Designing a nanobody against a GspG-like domain

The target is a type II secretion system protein GspG C-terminal domain-containing protein from Candidatus Kaiserbacteria, possibly just one domain of it.

Target sequence: MLSSIILASLNGARKKGRDARRLSDLKQMQTALELHYSDNKAYPATLLPLVPASMAAVPTDPGSSSYTYISNTTNNNYYCIGATLEGTVPAPADGCDGAVQGGGFVEPTGNYRVGP

Starting nanobody: QVKLEESGGGSVQAGGSLRLSCAASGHTFSIYTMGWFRQVPGKEREGVARINTGDGSTWYADSVRDRFTISQDNAKNTVYLQMNSLKLEDTAIYYCTLEFSPASTPGIQYMVWGQGTQVTVSS

Modelled complex:
Amino acid sequence: MLSSIILASLNGARKKGRDARRLSDLKQMQTALELHYSDNKAYPATLLPLVPASMAAVPTDPGSSSYTYISNTTNNNYYCIGATLEGTVPAPADGCDGAVQGGGFVEPTGNYRVGP
Amino acid sequence: QVKLEESGGGSVQAGGSLRLSCAASGHTFSIYTMGWFRQVPGKEREGVARINTGDGSTWYADSVRDRFTISQDNAKNTVYLQMNSLKLEDTAIYYCTLEFSPASTPGIQYMVWGQGTQVTVSS
């Protein structure tokens, strides 16, 4: 009884910790993207140009998921970053104009997305 | 900079066929995923078909299975979507997509969207 309750509580706390890290990573990337935009009047095609000038390193998902960086081939004023949260998804779940439903192999944009 | 050029859209009567093409340029990835998503104005974009260049595996939305076929020409970095037996509900803007995960940013999946091409099916 007590061992099962303690294990369930630890797993819940670990999920919340991973999601807190994911939200922090998204904010860090957004800040770096805005610094880049200030200098270049365009968002970059990948996250590499942000390092080291705008952020120390590109963060990686703390679990088994990936972050997704979305760009448009002709709109340099657009980006969208997606993550897959394990717990409650904050509203609005799609903070960028690029929500994607279905996709087969792996959910391409996660369940939580932020943009400019 | 990666570029995607969609072509082949247009108008067709229900029951007809269209073939969409998407050429990718400005990249040197050996393994990537290309595909098509579609959007009816005012609604979320939805996946239509995707193909992995590495193993050739494909995915199709249930609504298009057995009617649409995705194929690739890796020598030209181009994918095709053959759309047969078109229905009114297939009317949408079709976006080509390119997905890749370079080793320089492990754990980041990149997705590039094209400008889209209109497909209109009329009765």

The site centres on a target strand running from Tyr67 to Asn72, which pairs backbone to backbone with the nanobody's CDR3 and adjoining framework. Around it lie target residues Thr46, Leu47, Leu48 and Val58, and a loop carrying Phe105 and Pro108. Numbering is sequential along each chain, not an antibody scheme.

All structures and changes in binding here come from computation, not experiment. Every mutation is in the nanobody, and each variant is compared with its parent, the best design so far.

1. What follows from serine 57 to methionine, proline 106 to leucine and isoleucine 108 to valine? Prediction: A large loss, with no reliable pose. In the parent, Ile108 rests against target Leu47, Val58 and Tyr67, while the other two only graze the target. Shortening it may weaken that packing, but the mutations cannot be separated.

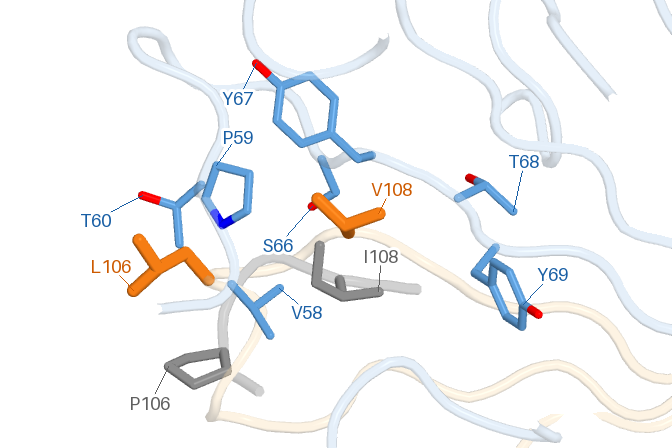
Valine 108 and leucine 106 overlaid on the parent's pose near target Val58, Thr60 and Tyr67, with old side chains gray, new ones orange and target residues blue. Throughout, dashed lines are the polar contacts of just the one model drawn; the discussion ignores those that don't recur across predictions.

2. How do arginine 50 to lysine, asparagine 52 to tyrosine and glycine 107 to isoleucine fare? Prediction: Predicted binding is greatly reduced, and the placement becomes uncertain. The parent's Arg50 contacts target Gly103 and Phe105, Asn52 brushes that phenylalanine, and Gly107 pairs with target Tyr67. A branched side chain might disturb this pairing.

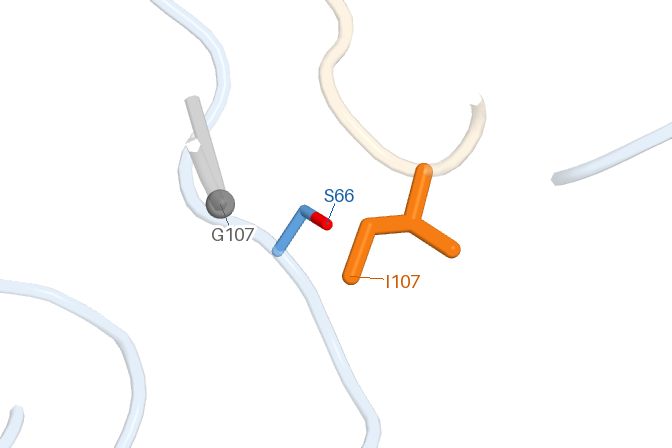
Glycine 107 to isoleucine, overlaid on the parent's pose beside target Ser66.

3. What about threonine 97 to arginine with isoleucine 108 to tryptophan? Prediction: Predicted affinity increases. Thr97 has no lasting contact, whereas arginine forms a salt bridge with target Glu107. Tryptophan keeps isoleucine's partners, adds target Met29, Thr68, Tyr69 and Ile81, and hydrogen-bonds to the backbone of target Pro59. Its broad ring seems to fill a largely hydrophobic pocket, though either mutation could drive the gain. This becomes the parent.

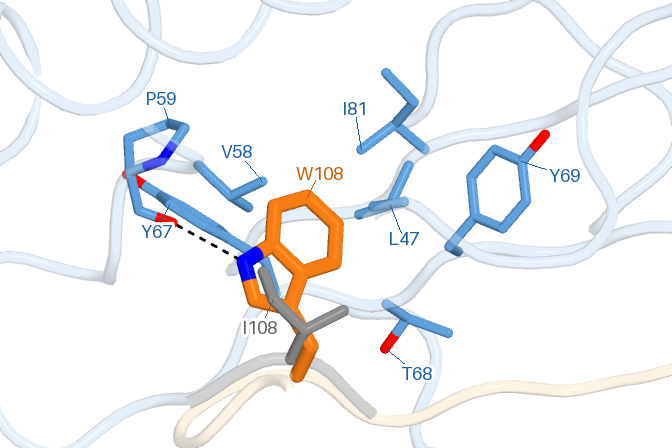
Isoleucine 108 to tryptophan among target Leu47, Val58, Pro59, Tyr67 and Ile81.

4. What do tyrosine 110 to glutamate and methionine 111 to serine do? Prediction: A much poorer predicted binder, in a shifted pose. Glu110 holds target Leu47 but loses Thr46 and Tyr69. Ser111 gives up methionine's packing on target Thr68, Ile70, Pro108 and Thr109, and its backbone bond to Ser71. Smaller polar side chains probably cover these surfaces poorly.

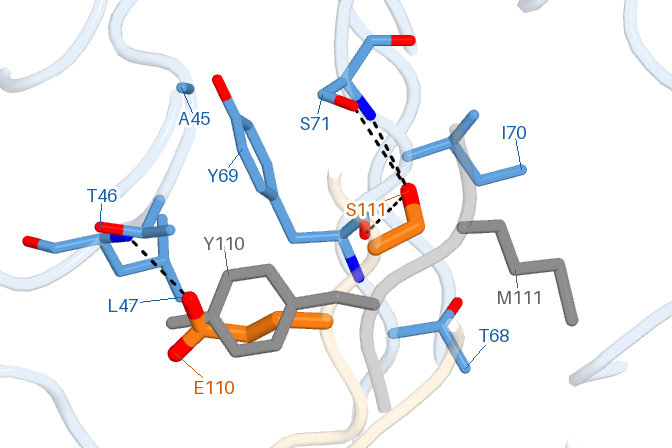
Glutamate 110 and serine 111 near target Leu47, Tyr69 and Ile70.

5. How does glycine 107 to proline with tyrosine 110 to asparagine compare? Prediction: The pair is predicted to be strongly deleterious, leaving no dependable pose. Proline lacks the backbone NH that glycine can offer in pairing with target Tyr67, and asparagine lacks the ring lying against target Tyr69. Either could matter.

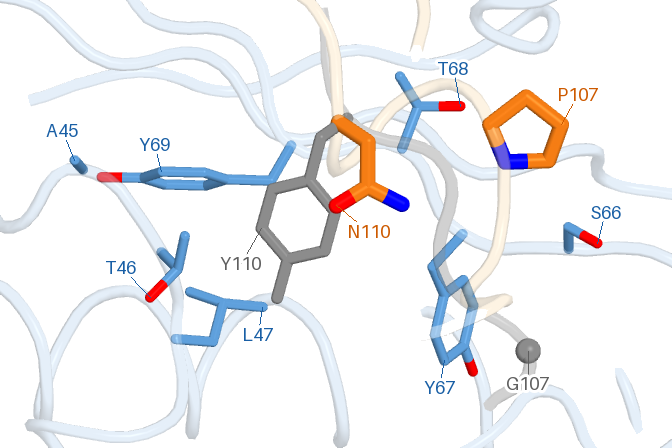
Proline 107 and asparagine 110 overlaid on the parent's pose near target Leu47, Tyr67 and Tyr69.

6. What happens with arginine 50 to leucine, arginine 97 to leucine and tyrosine 110 to serine? Prediction: Predicted affinity decreases sharply, and no convincing complex emerges. The charge facing target Glu107 and the ring covering target Thr46, Leu47 and Tyr69 disappear together, along with the arginine against target Phe105, so their contributions are unresolved.

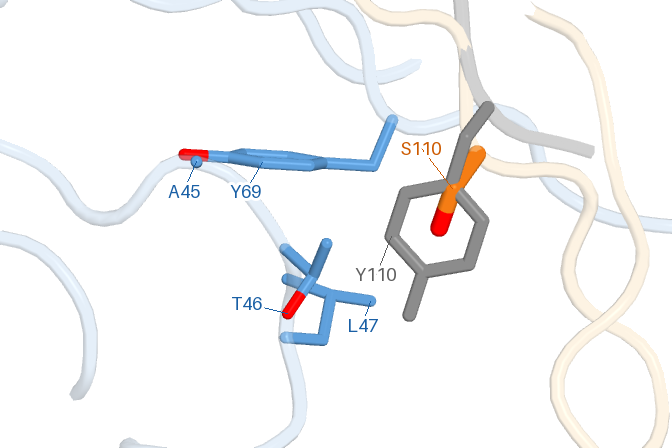
Tyrosine 110 to serine beside target Thr46, Leu47 and Tyr69.

7. What comes of proline 102 to isoleucine and methionine 111 to leucine? Prediction: Predicted binding is improved. Pro102 has no persistent partner, but isoleucine reaches target Thr46 and Leu48. Leu111 keeps the strand pairing and methionine's packing, except on target Thr109. The new nonpolar contact plausibly contributes, although Tyr110 loses its hydrogen bond to target Leu47. Both mutations carry forward.

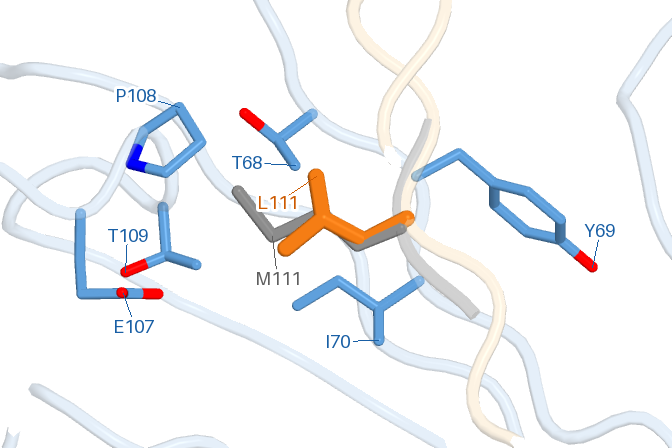
Methionine 111 to leucine beside target Thr68, Ile70 and Pro108.

8. What is the effect of tyrosine 110 to leucine and leucine 111 to methionine? Prediction: A predicted loss. Leu110 touches the same target residues as tyrosine, and Met111 regains target Thr109, so these contacts do not explain it. An aromatic ring may fit better at 110, or leucine at 111.

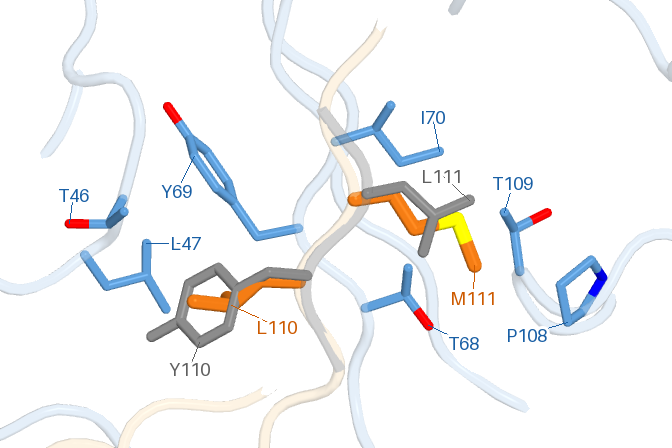
Leucine 110 and methionine 111 near target Leu47, Tyr69, Ile70 and Thr109.

9. How do glycine 107 to phenylalanine and leucine 111 to histidine perform? Prediction: Predicted binding falls steeply, without a trustworthy pose. Both positions pair with the target strand in the parent. A bulky ring at 107 may disrupt that, and polar histidine may suit target Ile70 and Pro108 less than leucine does.

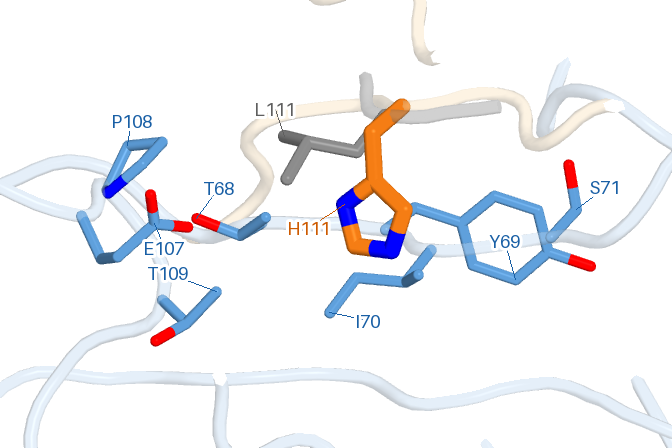
Leucine 111 to histidine, overlaid on the parent's pose near target Ile70 and Pro108.

10. What about tryptophan 108 to methionine with valine 112 to lysine? Prediction: A large predicted loss. Methionine stays in the pocket but no longer reaches target Met29 or Ile81, and the hydrogen bond to target Pro59 goes. Lys112, like valine, only skims the target, making the underfilled pocket the likelier cause.

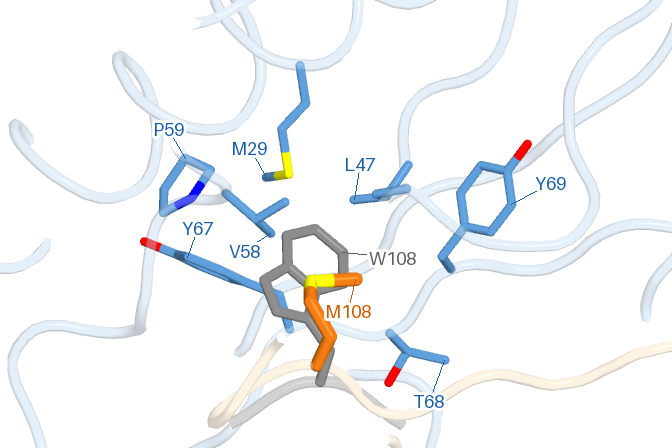
Tryptophan 108 to methionine among target Met29, Leu47, Pro59 and Tyr67.

11. What follows from tyrosine 32 to aspartate, glutamate 99 to aspartate and glutamine 109 to phenylalanine? Prediction: A better predicted binder. Position 32 has no stable contact either way, and Asp99 loses a glancing one with target Pro108. Phe109, like glutamine, pairs with target Tyr67 and Tyr69 and lies against Pro108. Aromatic rings often stack well on proline, and nanobody His27 newly meets target Leu48, but the contacts leave the cause open. All three mutations are kept.

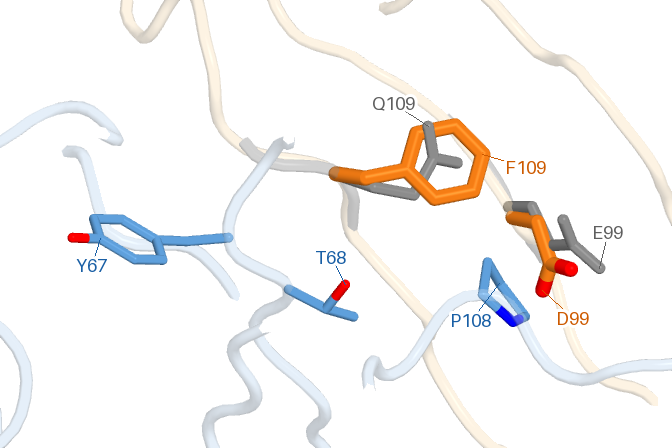
Phenylalanine 109 and aspartate 99 with target Tyr67, Thr68 and Pro108.

12. What do arginine 97 to asparagine and isoleucine 102 to phenylalanine do? Prediction: Predicted affinity decreases greatly. Phe102 keeps isoleucine's partners, target Thr46 and Leu48, but neutral Asn97 loses the salt bridge to target Glu107. Nanobody Phe109 also leaves target Pro108. Weaker hold on that loop is a plausible cause.

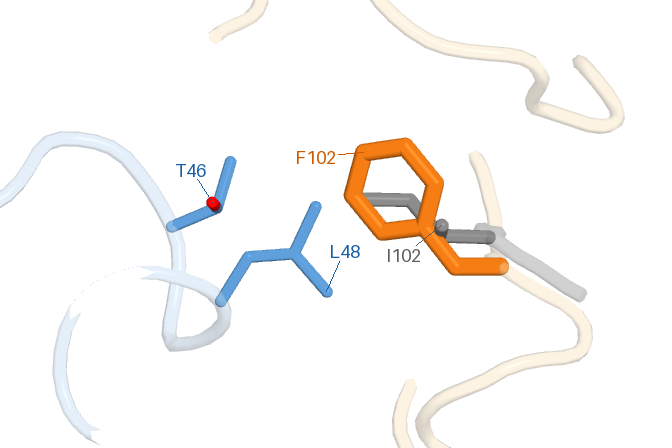
Isoleucine 102 to phenylalanine beside target Thr46 and Leu48.

13. How do phenylalanine 100 to tyrosine, isoleucine 102 to threonine and glycine 107 to leucine fare? Prediction: They are predicted to be highly deleterious, with no settled pose. Two side chains that cover target Thr46 in the parent become more polar, while the glycine paired with target Tyr67 gains bulk. Any could be responsible.

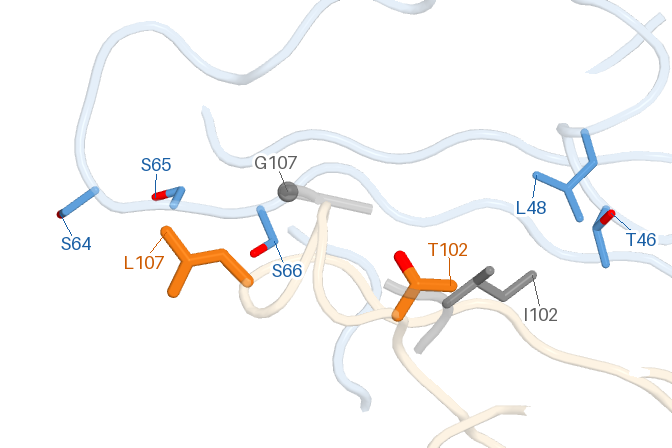
Threonine 102 and leucine 107 overlaid on the parent's pose near target Thr46, Leu48 and Ser66.

14. What happens with glycine 107 to aspartate and leucine 111 to serine? Prediction: Predicted binding is much reduced. Strand pairing survives and Asp107 touches target Thr60, but Ser111 loses target Pro108, and the Arg97 salt bridge breaks. As in variant 4, serine may be too small here.

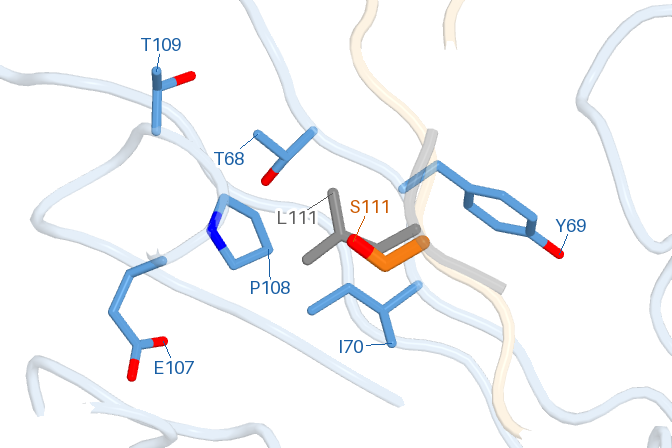
Leucine 111 to serine near target Ile70, Glu107 and Pro108.

15. What comes of isoleucine 102 to tryptophan and serine 104 to leucine? Prediction: A poorer predicted binder. Trp102 meets the same target Thr46 and Leu48, and Leu104 turns a faint touch on that leucine into packing. However, nanobody His27, Phe37 and Trp59 lose contacts, suggesting that added bulk rearranges the interface.

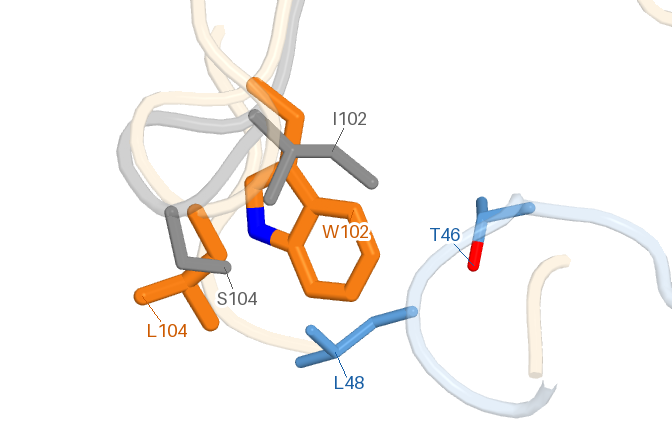
Tryptophan 102 and leucine 104 beside target Thr46 and Leu48.

16. What about arginine 97 to tyrosine, glycine 107 to glutamine and phenylalanine 109 to leucine? Prediction: Predicted affinity decreases. Gln107 adds hydrogen bonds to the backbone of target Asp61, Gly63 and Ser65. These apparently fail to offset losing the salt bridge at 97 and the packing of nanobody positions 109 and 111 on target Pro108.

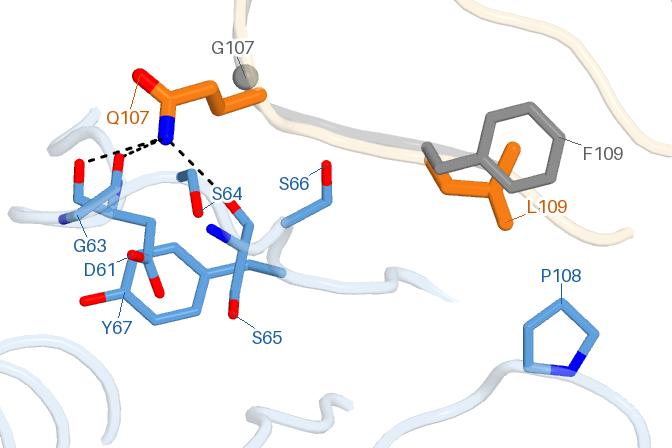
Glutamine 107 and leucine 109 with target Asp61, Gly63, Ser65 and Pro108.

17. What is the effect of arginine 50 to isoleucine and arginine 97 to lysine? Prediction: A large predicted loss, although Ile50 still contacts target Phe105 and Lys97 keeps the salt bridge. Nanobody Asp99 now sits near the like-charged target Glu107, and Phe109 and Leu111 leave target Pro108. A positive charge at 97 seems insufficient by itself.

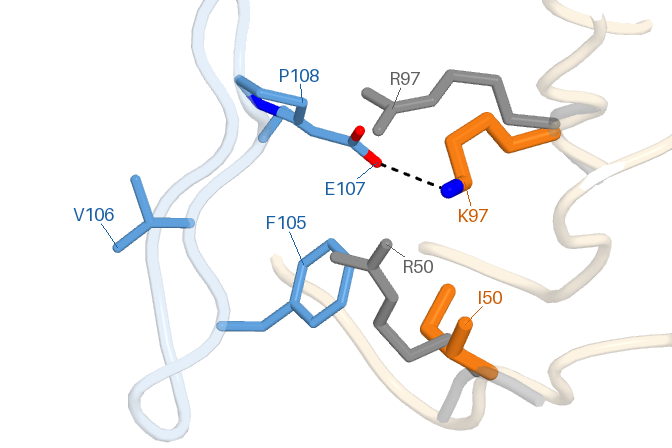
Lysine 97 and isoleucine 50 near target Phe105 and Glu107.

18. How does glycine 107 to arginine with tryptophan 108 to valine compare? Prediction: Predicted binding is reduced. Arg107 gains contact with target Thr60 and hydrogen bonds to the backbone of Asp61 and Gly63. Of tryptophan's partners, Val108 keeps only target Leu47, and the emptier pocket probably outweighs those additions.

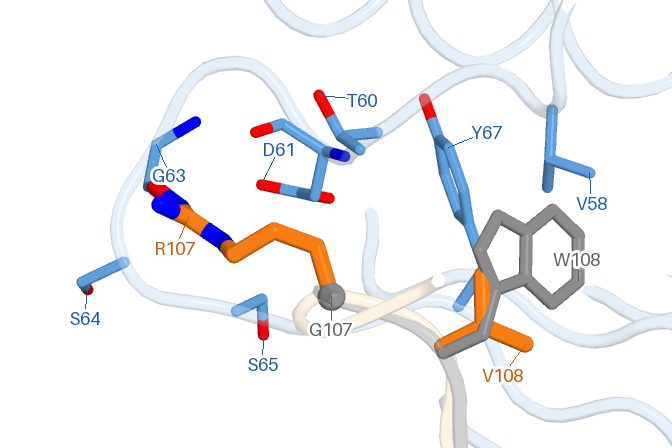
Arginine 107 and valine 108 near target Val58, Thr60, Asp61 and Gly63.

The best design is variant 11, which combines Asp32, Arg97, Asp99, Ile102, Trp108, Phe109 and Leu111. It is a far better predicted binder than the start, with a confidently modelled interface.

Final nanobody: QVKLEESGGGSVQAGGSLRLSCAASGHTFSIDTMGWFRQVPGKEREGVARINTGDGSTWYADSVRDRFTISQDNAKNTVYLQMNSLKLEDTAIYYCRLDFSIASTPGWFYLVWGQGTQVTVSS

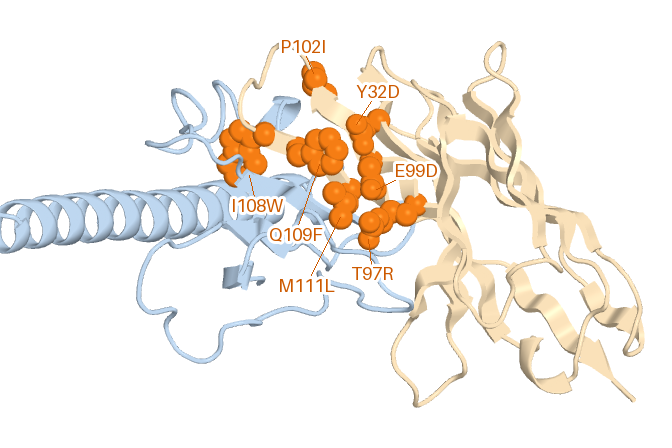
The final complex, with the target pale blue, the nanobody pale orange and side chains that differ from the start as orange spheres.

The predictions favor a nanobody whose positions 107, 109, 111 and 113 pair with the backbone of target Tyr67, Tyr69, Ser71 and Thr73. Around that pairing, they favor tryptophan at 108 reaching target Met29 and Ile81, tyrosine at 110 over target Leu47 and Tyr69, and phenylalanine at 109 and leucine at 111 against target Pro108. Arginine at 97 suits target Glu107, isoleucine at 102 suits target Thr46 and Leu48, and nanobody Phe37, Arg50 and Trp59 cover target Phe105.

They disfavor shrinking 108, polar replacements at 110 or 111, aromatic bulk at 102 and replacing either arginine. Glycine is the safest choice at 107: every variant with a hydrophobic residue or proline there lacks a reliable pose, while those with polar residues keep one but still rank lower. Because mutations always come in groups, each preference remains an inference.